# Side-chain swaps in an antibody Fv modelled against a DUF5069 protein

The target was a DUF5069 domain-containing protein from a Verrucomicrobiota bacterium.

Target sequence: MSNEKVLALAPNLTRCAPRSVRSPLGPYGAIAARALDKCRAEIAGCAGPYHYNCPLDRAFFNFTKIDAAEFKTFVATGANDQEVADWAANKSRVRDARLILLWNLRFRFHPINLILEFDDWLHVRRNGRKARDRAERQI

Starting Fv, with heavy (HC) and light (LC) chains each numbered sequentially: VH: EVKLVESGGGLVKPGGSLKLSCAASGFDIDDYYMSWVRQTADKRLEWVASISGRSTTLYSGSVKGRFTISRDIARNILYLQMSSLRSEDTAMYYCARLVFGGHENAYWGQGTLVTVSA VL: DVVVTQTPLSLPVSLGDQASISCRSSQSDPFDEDFIINEWYLQKPGQSPKLLIYKGSNRASGVPDRFSGSGSGTDFTLKISRVEAEDLGVYYCFQFHNNTATFGGGTKLEIK

All structures here were predicted, and every verdict on binding came from a computed assessment of their interfaces rather than from measurement.

## Charged and aromatic contacts of both chains

The first candidate carried LC D32F in CDR-L1. In the parent, meaning the best design so far, LC Asp32 formed a salt bridge with the target's Arg106 and a hydrogen bond with its His110. The swap was predicted to be very harmful, and no reliable binding arrangement emerged. Phenylalanine can make neither polar interaction, which suggested that this part of the target needed a charged partner more than additional nonpolar surface.

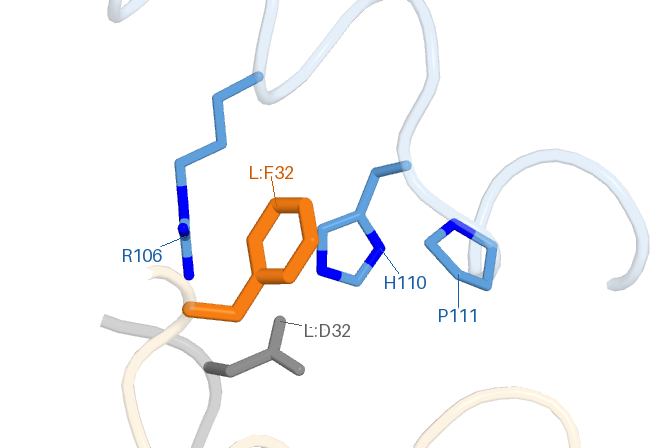
LC D32F overlaid on the parent's pose beside target Arg106, His110 and Pro111, with the old side chain in gray, the new one in orange and target residues in blue. Only one of the repeated predictions is pictured each time, with dashes for its possible hydrogen bonds; the text counts only contacts that most of the models share.

The next candidate combined HC R54Y with LC N99I. HC Arg54, in CDR-H2, paired with target Glu117 and lay against Phe118 and Trp121, whereas LC Asn99, in CDR-L3, only grazed target Pro111 and Leu114. The calculation strongly disfavored the pair and could not place the antibody with confidence. Loss of the positive charge facing Glu117 was a plausible cause, but the two swaps could not be judged separately.

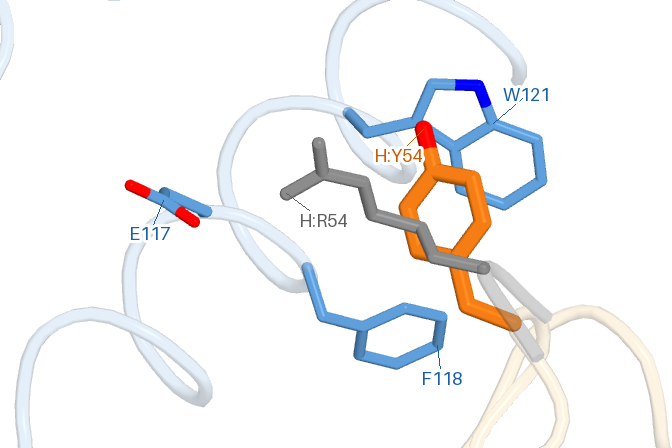
HC R54Y with target Glu117, Phe118 and Trp121.

LC N98D altered a CDR-L3 asparagine that rested on target Pro111. It was predicted to destabilize the complex severely, leaving the docking uncertain. Aspartate is close to asparagine in shape, so the likely problem was chemical: it lacks the amide hydrogen-bond donor and brings a charge that proline cannot compensate.

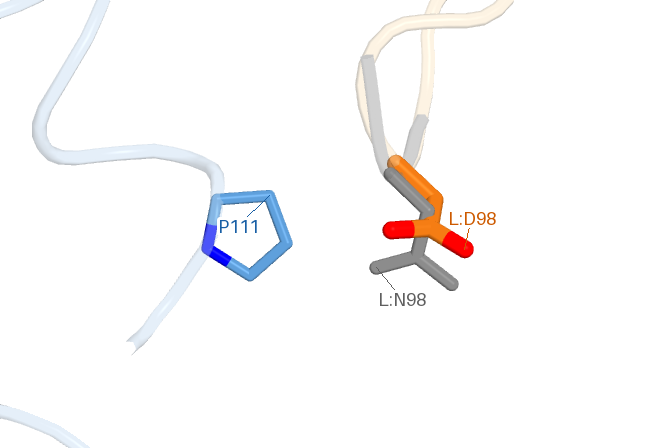
LC N98D next to target Pro111.

LC F35Y added a hydroxyl to a CDR-L1 ring that sat among target Leu56, Phe107, His110 and Ile112. This too was predicted to be very harmful, and it yielded no trustworthy model of the complex. In such largely nonpolar surroundings, the hydroxyl may have lacked either room or a partner to replace its hydrogen bonds with water.

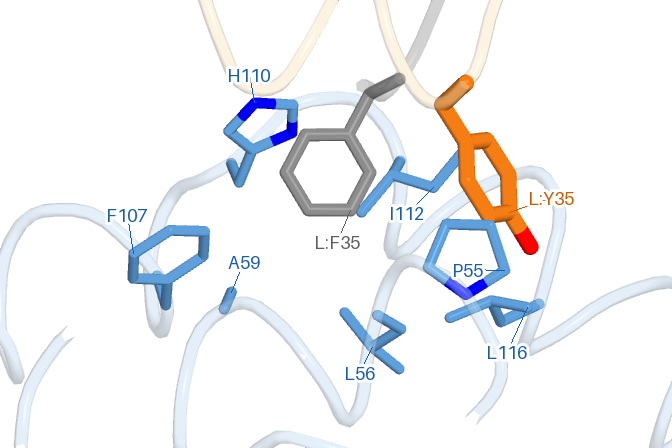
LC F35Y among target Pro55, Leu56, Ala59, Phe107, His110, Ile112 and Leu116.

HC D31R was then tested with HC L58E. HC Asp31, in CDR-H1, touched target Leu122 and was bridged to Arg125 and Arg129, while HC Leu58, in CDR-H2, merely brushed target Leu114. Together the swaps were heavily disfavored, and the binding mode was left unresolved. Facing the target's arginines with another arginine probably turned attraction into repulsion, although the new glutamate could also have contributed.

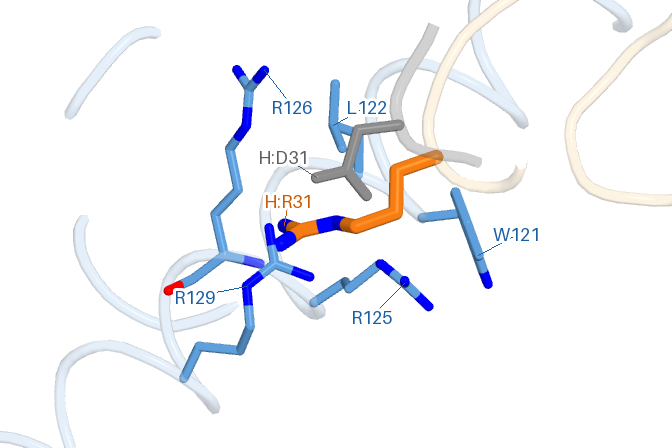
HC D31R overlaid on the parent's pose, with target Trp121, Leu122, Arg125, Arg126 and Arg129.

## The Phe118 surface and CDR-L1

HC Y33W enlarged a CDR-H1 aromatic residue that lay on target Ile115 and Phe118. The swap was predicted to stabilize the complex, and this candidate became the parent. Tryptophan kept the same partners, and HC Arg54 now also pressed against target Glu117. The broader indole ring probably covered this hydrophobic face of the target helix more fully.

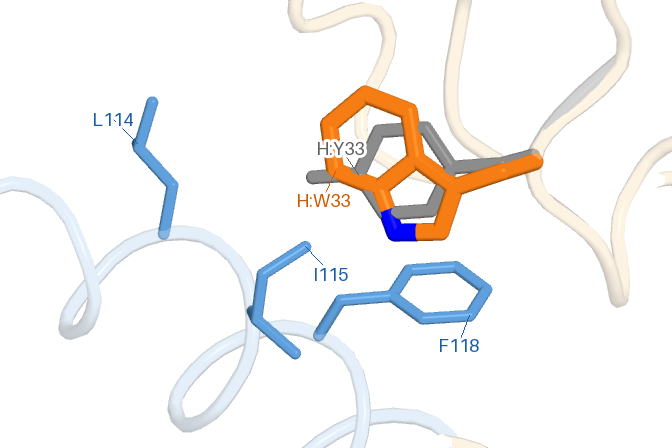
HC Y33W with target Leu114, Ile115 and Phe118.

On that background, HC S52N was paired with LC F31H. HC Ser52, in CDR-H2, contacted target Phe118, and LC Phe31, in CDR-L1, leaned on target Arg106. The calculation favored the combination, so both swaps joined HC Trp33 in a new parent. HC Asn52 stayed on Phe118, whereas LC His31 hardly reached Arg106. Elsewhere, LC Asn99 gained a hydrogen bond to the backbone of target Pro111, and HC Asp30 lost its salt bridge to target Arg125. The new hydrogen bond may have helped, but neither swap could be credited alone.

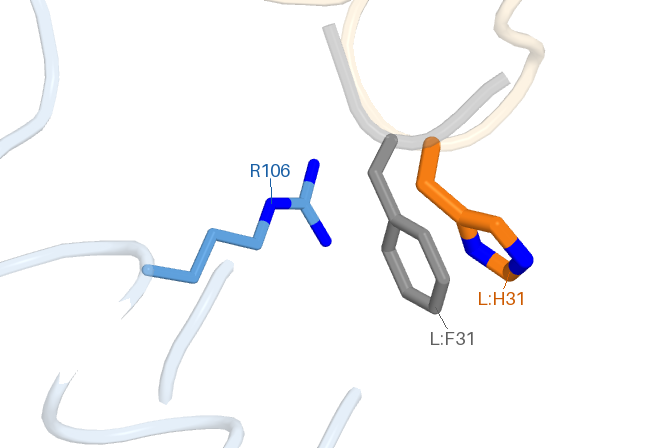
LC F31H beside target Arg106.

LC F35Y was tried again in this parent, where LC Phe35 contacted target Pro55, Leu56, Phe107 and His110. Once more it was predicted to be very harmful. This time the complex could be modelled: tyrosine retained those neighbors and reached target Ala59, but the bond from LC Asn99 to the Pro111 backbone disappeared. The contacts alone hardly explained so large a penalty, though both results fitted a site poorly suited to a hydroxyl.

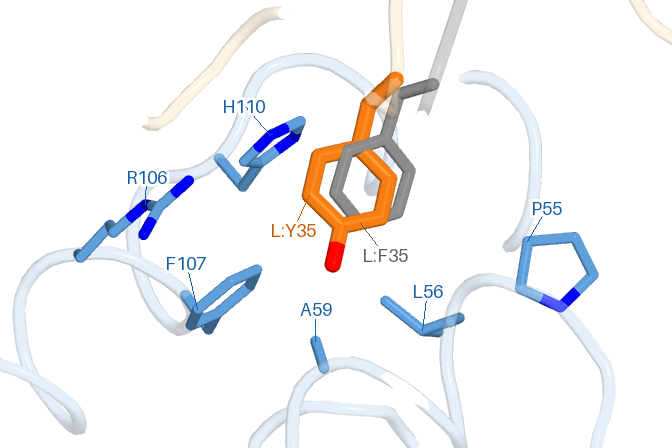
LC F35Y with target Pro55, Leu56, Ala59, Arg106, Phe107 and His110.

## The arginine cluster and the flanking aromatic contacts

Another candidate coupled HC D31E with the reversion HC W33Y. In the parent, HC Asp31 still engaged target Leu122, Arg125 and Arg129, and HC Trp33 covered target Ile115 and Phe118. The pair was predicted to be harmless but brought no clear gain, so the parent was retained. Both new residues kept their predecessors' partners, and the longer glutamate also bridged to target Arg126. HC Asp30 regained a salt bridge to Arg125 as HC Asp28 lost its own. Since tryptophan had earlier outperformed tyrosine, the glutamate may have offset the reversion, but it was never tested alone.

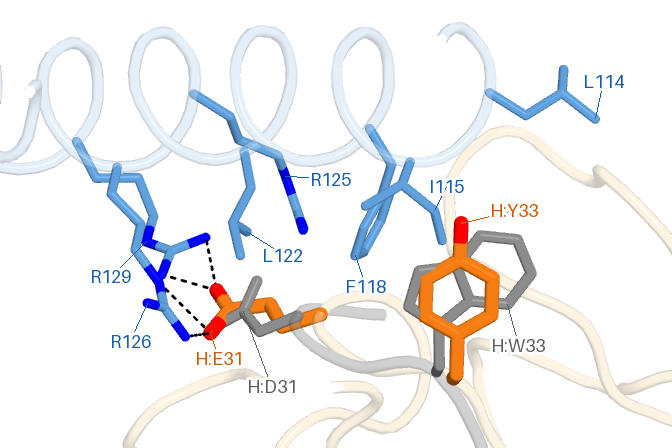
HC D31E and HC W33Y with target Leu114, Ile115, Phe118, Leu122, Arg125, Arg126 and Arg129.

HC R54H and LC F35G were introduced together. They replaced the arginine that met target Glu117, Phe118 and Trp121, and the ring that met target Pro55, Leu56, Phe107 and His110. A severe destabilization was predicted, with no dependable placement of the Fv. Histidine is shorter than arginine and mostly neutral, and glycine offers no side chain for packing, so either swap might have been responsible.

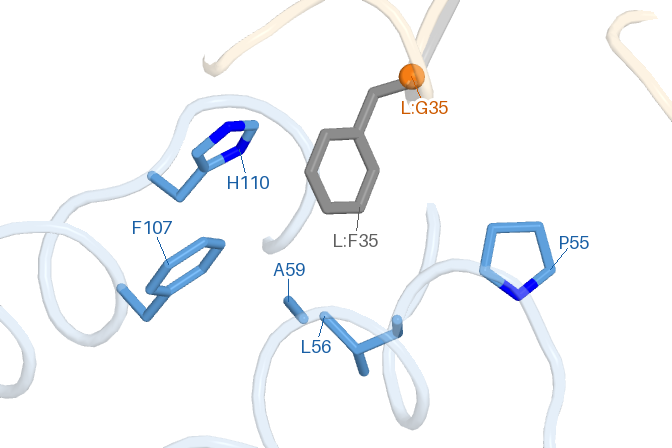
LC F35G overlaid on the parent's pose, with target Pro55, Leu56, Ala59, Phe107 and His110.

HC D30L and HC D31L replaced adjacent acids in CDR-H1. HC Asp30 made only glancing contact with target Phe118, Trp121 and Arg125, while HC Asp31 touched target Leu122 and paired with Arg125 and Arg129. The calculation disfavored this candidate, though less severely than the charge-reversed one. HC Leu30 settled against Trp121, HC Leu31 kept Leu122, and LC Phe35 picked up target Ile112. However, the salt bridges of position 31 were gone, as were the links from HC Asp28 to Arg125 and from LC Asn99 to the Pro111 backbone. The added hydrophobic contact apparently did not repay the lost polar interactions.

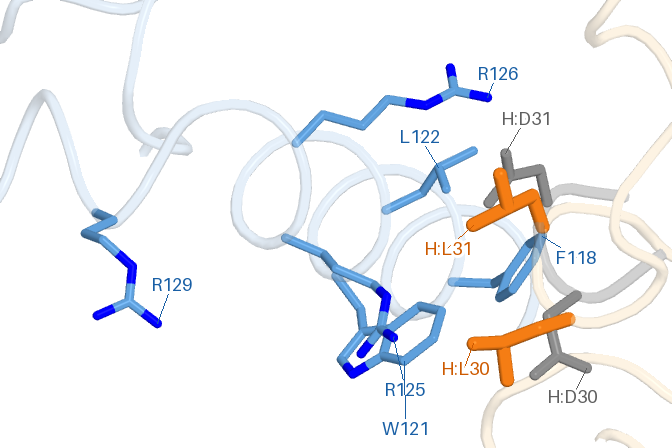
HC D30L and HC D31L with target Phe118, Trp121, Leu122, Arg125, Arg126 and Arg129.

## Heavy-chain positions facing Phe118

HC G53L placed a branched side chain in CDR-H2, where glycine had only skimmed target Phe118 and Trp121. It was predicted to be very harmful, and no convincing complex was obtained. Slight contact evidently did not guarantee spare room: leucine may have crowded the target's rings, or the loop may have needed a backbone conformation that favors glycine.

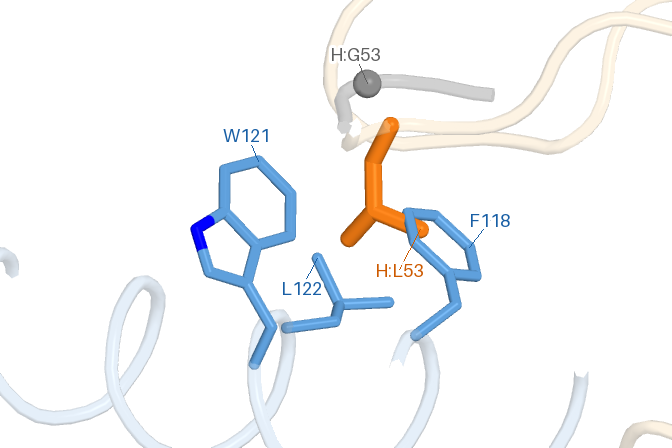
HC G53L overlaid on the parent's pose, near target Phe118, Trp121 and Leu122.

HC W33E substituted an acid for the indole lying on target Ile115 and Phe118. The calculation strongly disfavored it. Glutamate lost Ile115 and scarcely met Phe118, and the antibody shifted, breaking the salt bridges from HC Asp31 to target Arg129 and from HC Glu104, in CDR-H3, to target Arg126. An aromatic ring here therefore seemed both to cover nonpolar surface and to hold other contacts in register.

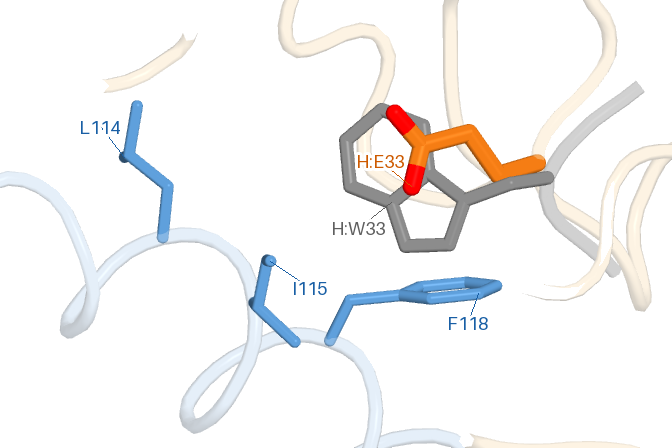
HC W33E with target Leu114, Ile115 and Phe118.

HC N52D charged another residue in contact with target Phe118. The swap was predicted to be harmless, with no clear advantage, and was not carried forward. Aspartate remained against Phe118, HC Arg54 gained a hydrogen bond to the backbone of target Leu114, and LC Phe35 added target Ile112. Unlike LC position 98, this site accepted the change from amide to acid, perhaps because HC Arg54 lay close enough to balance the charge.

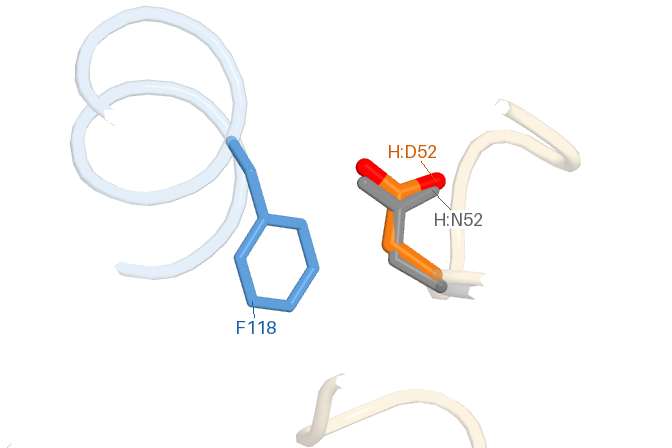
HC N52D beside target Phe118.

HC Y32L was combined with HC G53R. In this parent, HC Tyr32 lightly touched target Phe118 and Arg126, and HC Gly53 lightly touched target Phe118 and Trp121. The pair was predicted to destabilize the complex greatly, and its geometry could not be established. The result agreed with an intolerance of bulk at position 53, but left the effect of losing the tyrosine unknown.

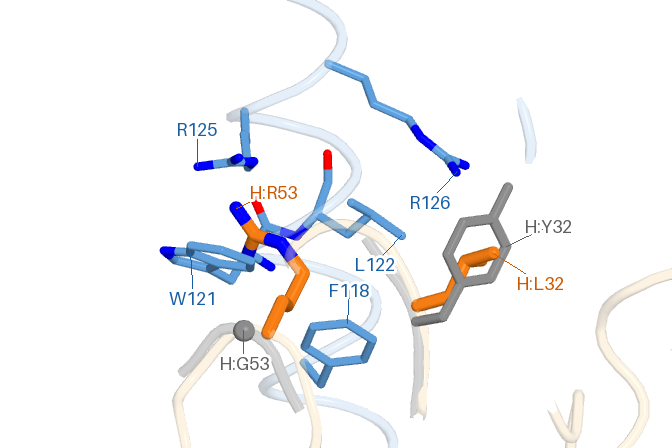
HC Y32L and HC G53R overlaid on the parent's pose, with target Phe118, Trp121, Leu122, Arg125 and Arg126.

## The interface as a whole

The best design carried HC Y33W, HC S52N and LC F31H. Its interface was modelled with confidence, and the calculation favored it over the starting Fv by a wide margin.

Its sequence was: VH: EVKLVESGGGLVKPGGSLKLSCAASGFDIDDYWMSWVRQTADKRLEWVASINGRSTTLYSGSVKGRFTISRDIARNILYLQMSSLRSEDTAMYYCARLVFGGHENAYWGQGTLVTVSA VL: DVVVTQTPLSLPVSLGDQASISCRSSQSDPHDEDFIINEWYLQKPGQSPKLLIYKGSNRASGVPDRFSGSGSGTDFTLKISRVEAEDLGVYYCFQFHNNTATFGGGTKLEIK

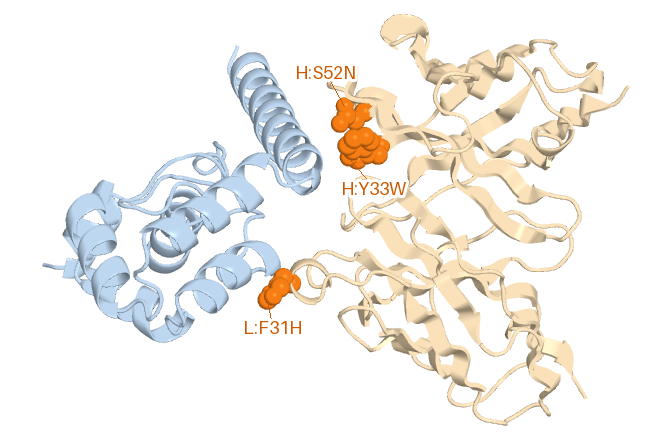
The final complex, with the target in pale blue, the Fv in pale orange and side chains differing from the start as orange spheres.

The predictions favored aromatic cover on the target's hydrophobic patches. Target Ile115 and Phe118 suited a large ring at HC 33, with tryptophan preferred to tyrosine in the direct comparison. The patch around target Leu56, Phe107 and His110 suited phenylalanine at LC 35. HC Thr56 on target Leu114 and LC Phe96 on target Ile115 added packing, but were never varied.

Around these patches, the favored designs matched the target's charges. Acids at HC 28, 31 and 104 faced target Arg125, Arg126 and Arg129, LC Asp32 faced target Arg106, and HC Arg54 faced target Glu117, although that arginine was only ever replaced alongside another swap. Neutral asparagines at LC 98 and 99 met target Pro111. HC 52 accepted asparagine or aspartate, while HC 53 appeared best left as glycine.

The calculations argued against a hydroxyl at LC 35, an acid at HC 33 or LC 98, bulk at HC 53, and nonpolar or positive replacements for the acids that met the target's arginines.